A binder for this site on a DUF3232 domain-containing protein faces a problem of mixed chemistry. The target's helices display aliphatic and aromatic side chains among charged ones, and covering the greasy surface also takes water away from the charges beside it.

The target sequence is: MYKERIGKLAAKIKDNETLENLRFVEKDFSEYVRTVADTENILTIARFKYQGEEFREYVAGQMLLRKRAMACAVYSIKILNKICLLYDEPVIYTEDIRNTEQIACFCKSVVDELFESRKAA

The starting design, a 92-residue minibinder, is: GPTAEQQIAVLKEVAQEILDEFNRVPGISKEKKAQQKAAVEKEVGKAKKEIEASGGKMTALQMYQLLMKVATALLDKAFDLIGQAMKEARRQ

Here is the predicted structure of the unmutated complex.
């Protein structure tokens, strides 16, 4: 599903400014992916270190960090699409990508493909 | 390229989306909604002045960086307020 859309987007990205914008998006999604990957370790540690209200506060704080990282990543895509429309560049539509993992994979795949294209050139 | 007016319209659109999503969070007091609205007005005001000072000549990268700076600041404030509201709810 993403591969064909990524190929079309990569073919339409012609300048360094758009590539730098995608690096910002990929960076935000990479932070989200790391946050999700660390969740099991964080909850395991919390269960041994905290009880009652302290545990609930710790978990709530960790969930807020995760949701903030997610929100930043989502807005990176939204802002990139708005900039693309404003400057007459190809638009990235996210309606077919409805969850965080799909958005992260999409952005990482676009950046990875652009890096491969630059190395091959 | 885009005019300063078009750039400012996109800035306001991004900020308004963040404010609207914040206002839909359950359990957020009127006071906290006012605080986020004030933060939106402050950050939009600062960014608008930057766009006007450029004479509308900001590139796509410059606009992206500016809008991400605004969005990050507003999301940081929003999540700070959500965290406060969650702590207040647990004490009740």
């Amino acid at each position: 599903m993403y591969k064909e859309r990524i190929g079309k987007l990569a073919a339409k990205i012609k300048d360094n400014e758009t590539l730098e914008n995608l690096r910002f998006v990929e960076k935000d999604f990479s932070e989200y992916v790391r946050t999700v990957a660390d969740t099991e370790n964080i909850l395991t540690i919390a269960r041994f270190k905290y009880q009652g209200e302290e545990f609930r506060e710790y978990v709530a704080g960790q969930m807020l960090l995760r949701k903030r990282a997610m929100a930043c990543a989502v807005y990176s895509i939204k802002i990139l699409n708005k900039i693309c429309l404003l400057y007459d560049e190809p638009v990235i539509y996210t309606e077919d990508i409805r969850n965080t993992e799909q958005i992260a994979c999409f952005c990482k795949s676009v950046v990875d493909e652009l890096f491969e294209s630059r190395k091959a050139a | 390229g885009p005019t300063a007016e078009q750039q400012i319209a996109v800035l306001k659109e991004v900020a308004q989306e963040i404010l609207d999503e914040f206002n839909r969070v359950p359990g957020i007091s009127k006071e906290k909604k006012a605080q986020q609205k004030a933060a939106v007005e402050k950050e939009v005001g600062k960014a608008k002045k930057e766009i006007e000072a450029s004479g509308g000549k900001m590139t796509a990268l410059q606009m992206y960086q500016l809008l991400m700076k605004v969005a990050t600041a507003l999301l940081d404030k929003a999540f700070d307020l959500i965290g406060q509201a969650m702590k207040e709810a647990r004490r009740q």

All structures and binding outcomes here come from computational prediction, not from measurement.

The binder engages the target mainly through its first and third helices. Helix 1 lays Val10, Val14 and three glutamates (Glu13, Glu17 and Glu21) along the target stretch from Tyr75 to Leu86. Helix 3 sets Tyr64 and Leu67 against target Ile79 and Ile83, then runs past target Arg68 to Glu57. This design is the first lead, and each variant is built on and compared with the current lead.

With E21D and Q65R, predicted binding is essentially unchanged. The shorter Asp21 keeps a hydrogen bond to target Tyr75 but gives up packing against that ring and a salt bridge to target Lys78. Arg65 loses the glutamine's contact with target Phe24. These contacts appear dispensable, and the lead stays as it is.

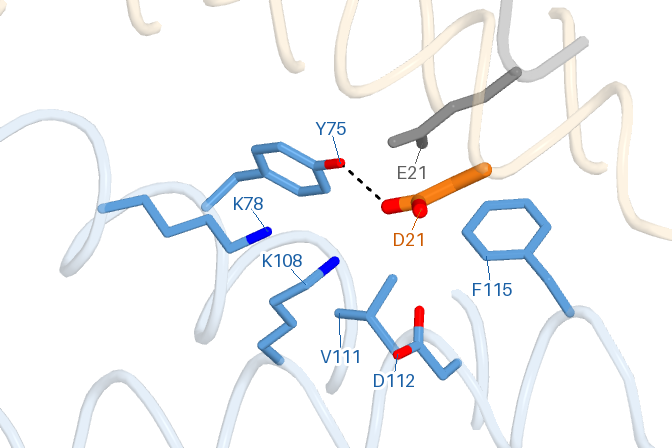
E21D near target Tyr75 and Lys78, with the old side chain gray, the new one orange and target residues blue. Dashes in these pictures mark polar contacts in a single prediction; the text goes by what most predictions agree on, which may be fewer bonds.

V14A with R90F is predicted to be tolerated. Ala14 still touches target Lys82 but no longer reaches Ile79. Phe90 trades a salt bridge with target Glu57 for packing across Arg56, Glu57 and Ala60, which may offset the loss.

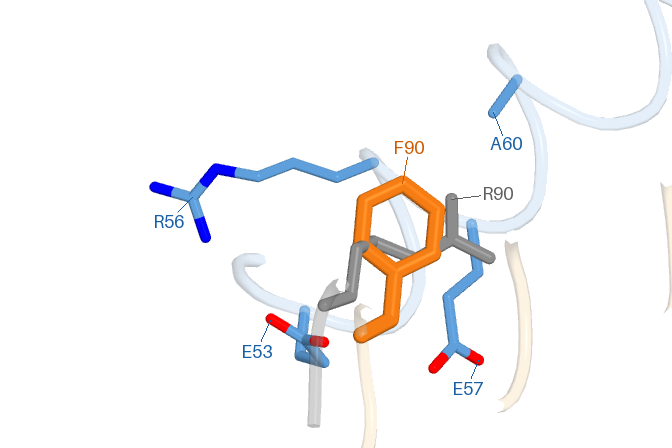
R90F beside target Glu53, Arg56, Glu57 and Ala60.

Combining M63F and M86E leaves predicted affinity about level. Phe63 extends the methionine's contact with target Tyr87 to Ile83 and Leu86, whereas Glu86 only grazes target Leu64, where Met86 packs. A gain and a loss may be cancelling.

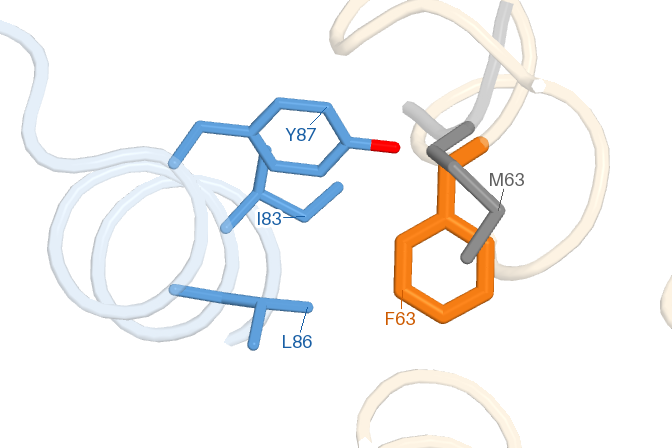
M63F with target Ile83, Leu86 and Tyr87.

M58F and Y64L are predicted to be tolerated together. Binder residue 58 bonds to target Tyr87 through the backbone, with either side chain. Leu64 exchanges the tyrosine's broad contacts, including target Phe24, Ile79 and Ile83, for target Leu22. The contacts do not explain why this costs so little.

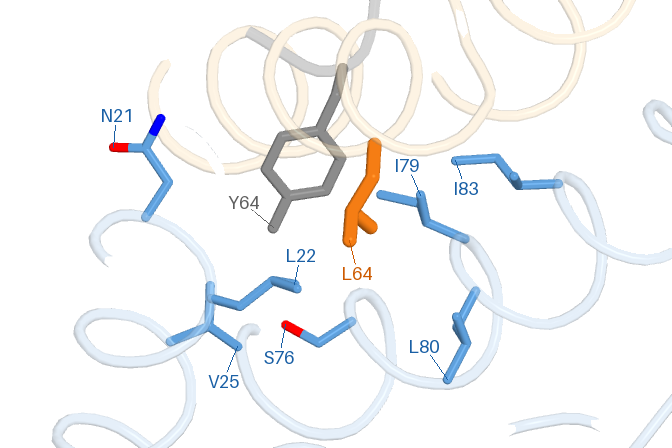
Y64L among target Asn21, Leu22, Ile79 and Ile83.

For E17I with L67K, predicted affinity decreases sharply. The variant cannot be placed reliably, so only the old contacts offer clues. Binder Glu17 pairs with target Lys82, and Leu67 rests on target Ile79 and Ile83, where burying a lysine's charge would probably be costly. Either mutation could be responsible.

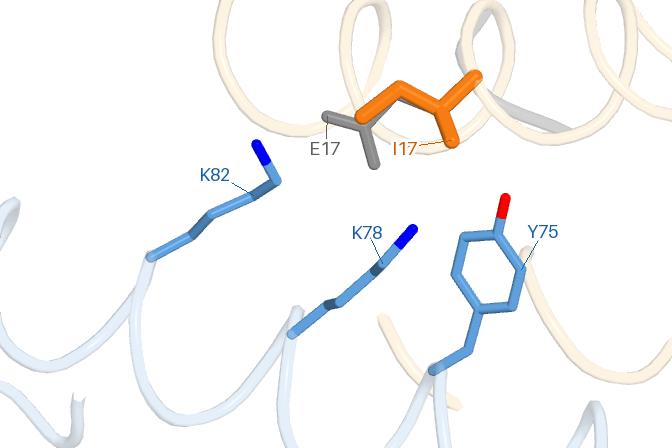
E17I, overlaid on the earlier pose, near target Tyr75, Lys78 and Lys82.

The pair E13K and E17F is predicted to be severely damaging, and no dependable arrangement emerges. Both original glutamates form salt bridges with target Lys82. Removing them while adding a positive charge plausibly turns attraction into repulsion.

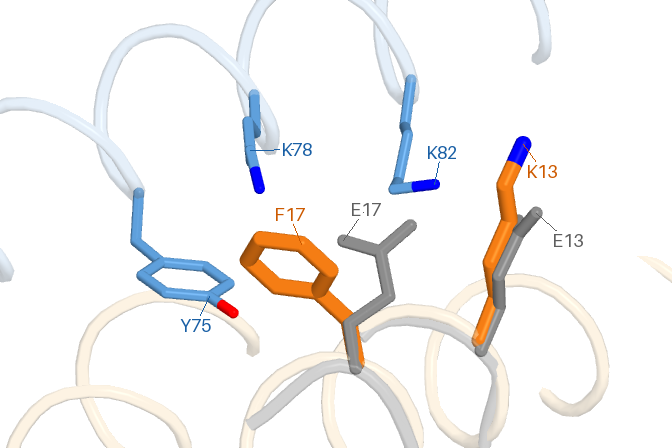
E13K and E17F, overlaid on the earlier pose, near target Tyr75, Lys78 and Lys82.

With E17N and I82F, predicted binding is about unchanged. Asn17 only brushes target Tyr75 and Lys82, while Phe82 takes over packing against target Leu64 from binder Phe79. The salt bridge from position 17 thus seems expendable, at least with a small polar replacement and binder Glu13 still present.

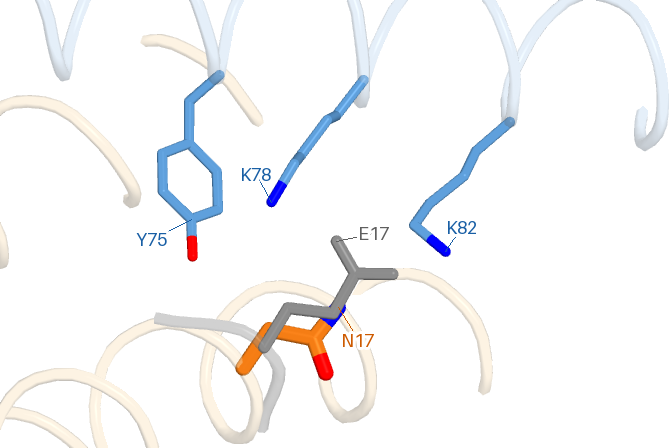
E17N facing target Tyr75, Lys78 and Lys82.

V25E with F79M is predicted to be advantageous, and this variant becomes the current lead. In a binder loop, Glu25 forms a salt bridge to target Lys67, where valine has no lasting contact. Met79 keeps the phenylalanine's packing against target Lys67 and Arg68 but not Leu64 or Ala71. A flexible chain may suit the hydrocarbon stems of those basic residues, although neither mutation is tested alone.

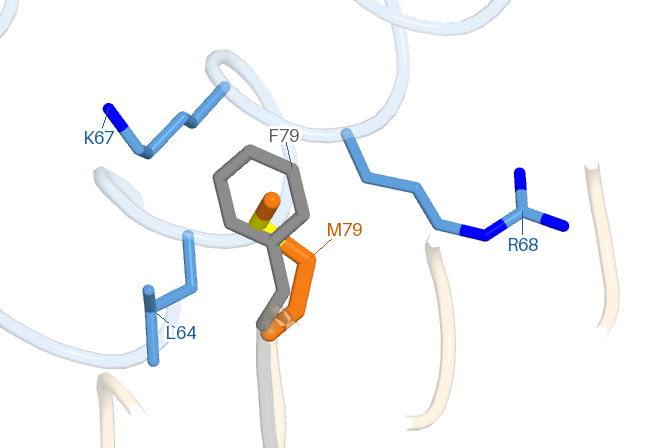
F79M against target Leu64, Lys67 and Arg68.

Introducing Y64R and M79D into this lead reduces predicted binding. Arg64 leaves target Ile79 and gains a salt bridge to Asp28 and a hydrogen bond to Ser76, while Asp79 pairs with target Arg68. The new ion pairs may not repay the cost of dehydrating charges where uncharged side chains sat.

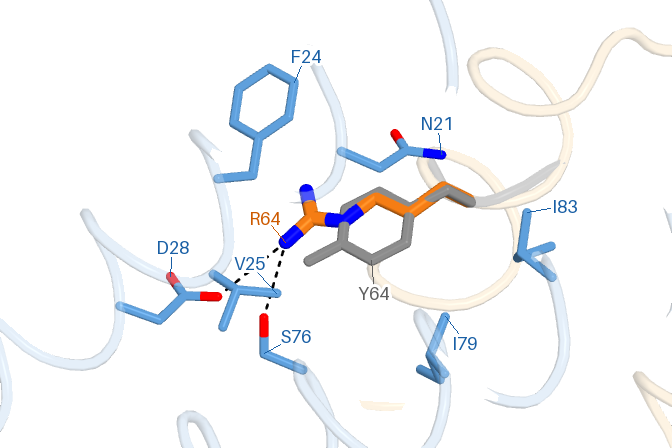
Y64R among target Asn21, Phe24, Asp28 and Ser76.

Under L75N and M79E, predicted affinity decreases. Asn75 touches target Tyr75 in place of the leucine's Ala71 and Cys72, and Glu79 scarcely meets target Lys67 and Arg68. Binder Glu25 also loses its salt bridge. Poorer hydrophobic packing along helix 3 is a likely cause.

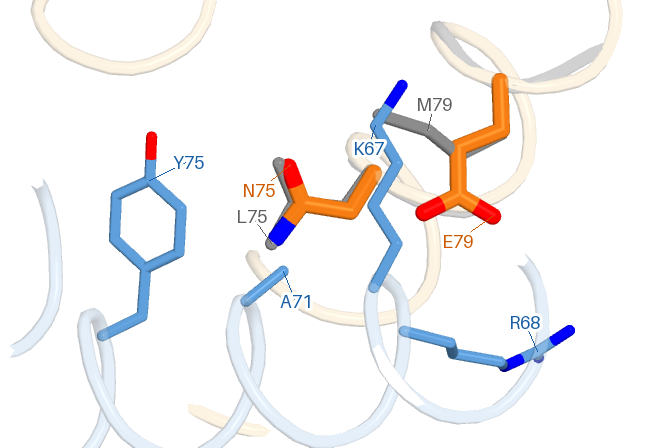
L75N and M79E with target Lys67, Arg68, Ala71 and Tyr75.

E25A plus L61Y is predicted to be tolerated. Alanine gives up the salt bridge to target Lys67, while Tyr61 settles against target Glu17, Glu20 and Phe24, none of which the lead's leucine holds consistently. Either that bridge matters little or the tyrosine compensates.

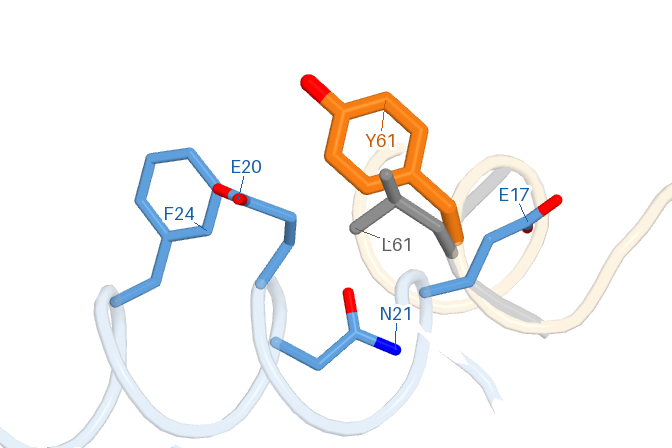
L61Y beside target Glu17, Glu20, Asn21 and Phe24.

When E13L accompanies E17K, predicted binding is greatly reduced. The salt bridges to target Lys78 and Lys82 vanish, and the binder adopts a different pose, with both new residues against target Phe106. The target lysines probably disfavor the now more positive helix 1.

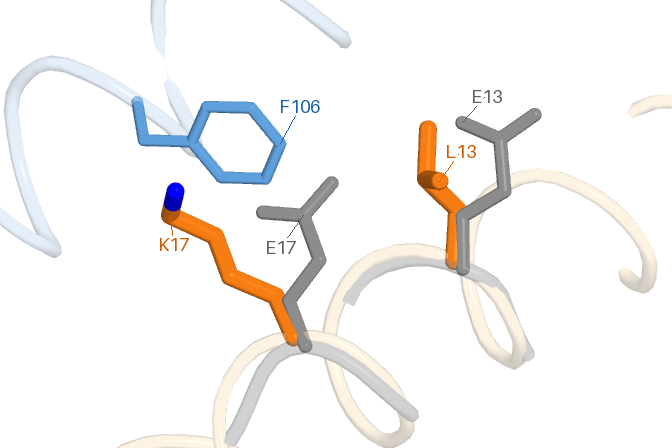
E13L and E17K with target Phe106.

T59Y and R90E leave predicted binding much the same. Tyr59 preserves the backbone hydrogen bond to target Tyr87. Glu90 swaps the arginine's partners, target Glu53 and Glu57, for Arg56, so this patch apparently accommodates either charge.

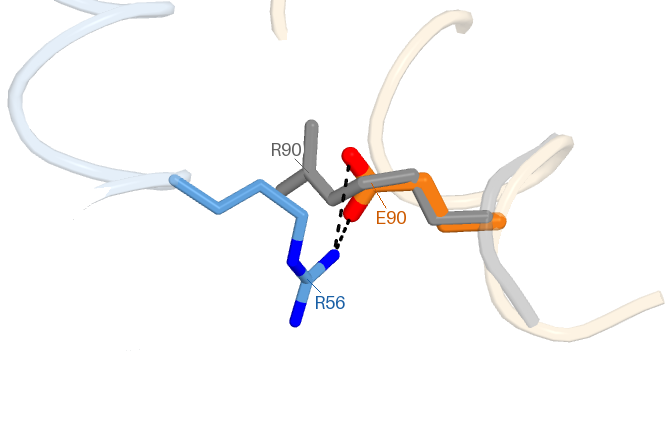
R90E next to target Arg56.

The A71V and M79L variant is predicted to be damaging. Val71 adds packing against target Tyr75 and Ile79, where alanine makes little contact, and Leu79 meets target Lys67 and Arg68 as methionine does. The contacts offer no clear explanation, though either branched side chain might fit less comfortably.

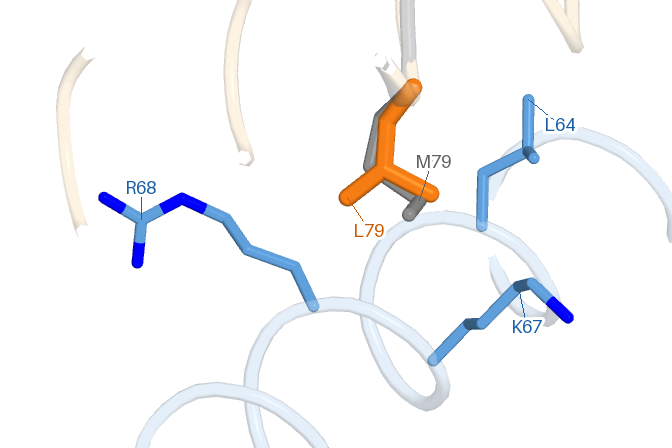
M79L near target Leu64, Lys67 and Arg68.

With M79E and R90G, predicted affinity decreases. Glu79 lies against target Leu64 and Arg68 without forming a salt bridge, and Gly90 forfeits the bridges to target Glu53 and Glu57. Losing Met79 is again a suspect, but glycine may also destabilize the helix.

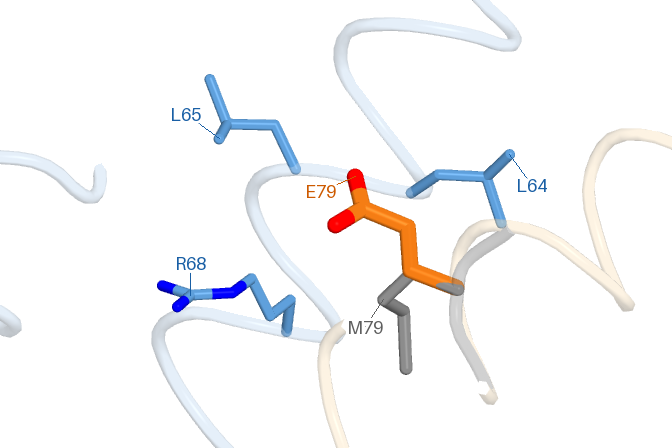
M79E beside target Leu64, Leu65 and Arg68.

K87R together with R90I is predicted to be tolerated. Both positions lose their salt bridges to target Glu57, although Ile90 still rests against it. Ion pairs at this end of helix 3 seem to contribute little.

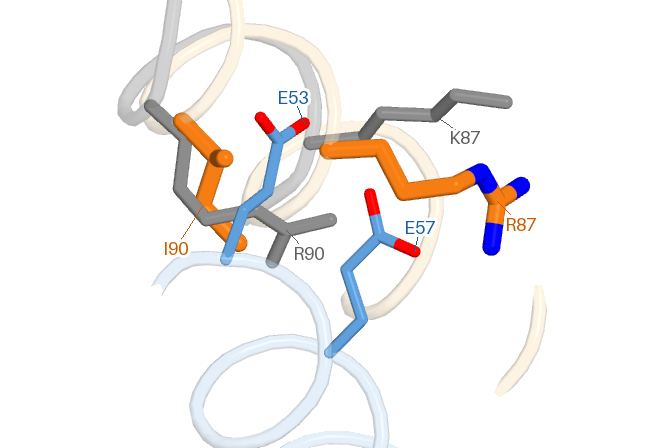
K87R and R90I with target Glu53 and Glu57.

A60Q and T72R improve predicted binding, and both enter the current lead. Gln60 retains the alanine's contact with target Tyr87 and adds hydrogen bonds to target Asp15 and Thr18, plus backbone-mediated ones to Glu17 and Asn21. Arg72 reaches target Asp28 for a salt bridge, whereas threonine only skims the surface. Both longer side chains find polar partners, so either could account for the gain.

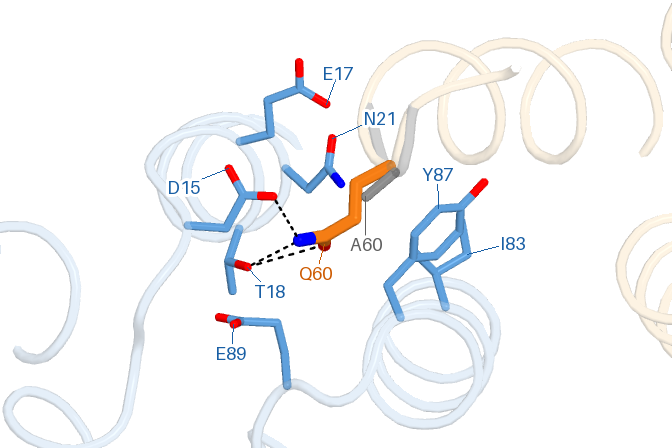
A60Q among target Asp15, Glu17, Thr18, Asn21 and Tyr87.

With Q7V and R24A, predicted affinity increases, and the variant becomes the current lead. Neither new residue holds a stable contact, and the hydrogen bond from Gln7 to target Tyr87 is gone. Elsewhere, binder Gln6 gains packing against target Leu86, and binder Glu17 and Ile18 gain contacts with target Tyr75. The benefit may be indirect, through a small shift of helix 1.

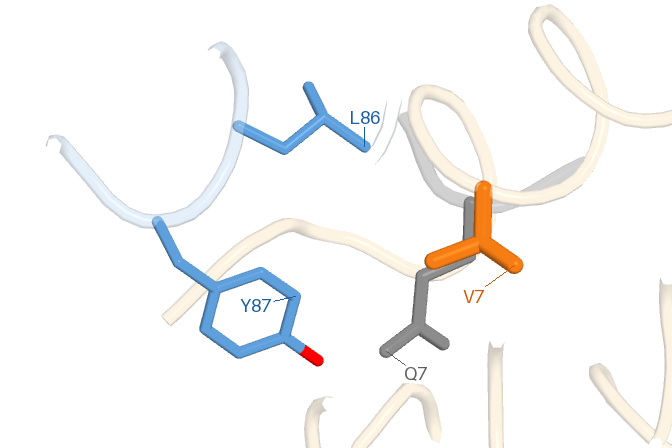
Q7V near target Leu86 and Tyr87.

E17K with E21W is predicted to be strongly damaging. In the lead, both glutamates hydrogen-bond to target Tyr75, and binder Glu17 also pairs with target Lys78 and Lys82. Neither replacement keeps hold of the target. Charge repulsion at Lys17 is a plausible cause, perhaps compounded by the tryptophan's bulk.

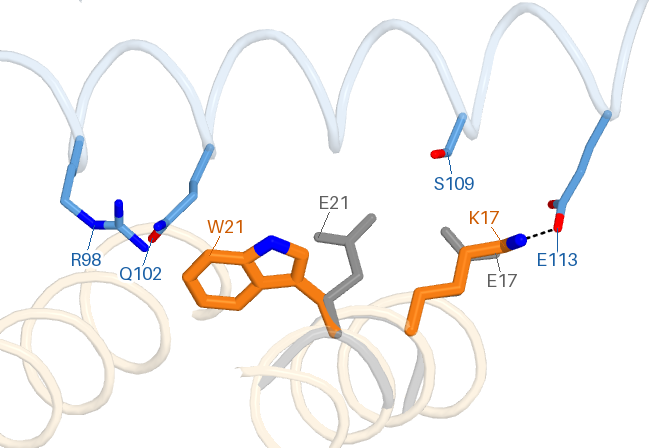
E17K and E21W with target Arg98, Gln102, Ser109 and Glu113.

The best design overall carries Q7V, R24A, V25E, A60Q, T72R and F79M. Its predicted binding is greatly improved over the start, and its interface is modelled with confidence.

Its sequence is: GPTAEQVIAVLKEVAQEILDEFNAEPGISKEKKAQQKAAVEKEVGKAKKEIEASGGKMTQLQMYQLLMKVARALLDKAMDLIGQAMKEARRQ

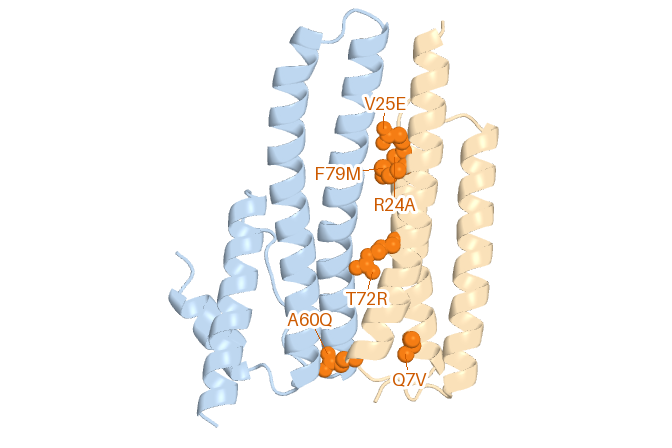
The final complex, with the target pale blue, the binder pale orange and side chains that differ from the start as orange spheres.

The predictions favor a binder with an acidic helix 1, presenting Glu13 and Glu17 to the target's Lys78 and Lys82 patch. Asparagine is tolerated at binder position 17, but every variant with lysine or a large hydrophobic residue there fares far worse, always alongside a second mutation.

On helix 3, the favored designs keep Leu67 and Met68 against target Ile79, Leu75 against target Ala71 and Cys72, and a flexible, uncharged Met79 along target Lys67 and Arg68. Charged or polar replacements at binder positions 67, 75 and 79 look best avoided, as does combining Val71 with Leu79. Around this core, the predictions favor long polar side chains, with Gln60 reaching target Asp15 and Thr18, Arg72 reaching target Asp28 and, less certainly, Glu25 reaching target Lys67. Binder position 90 accepts varied chemistry, with glycine the doubtful choice.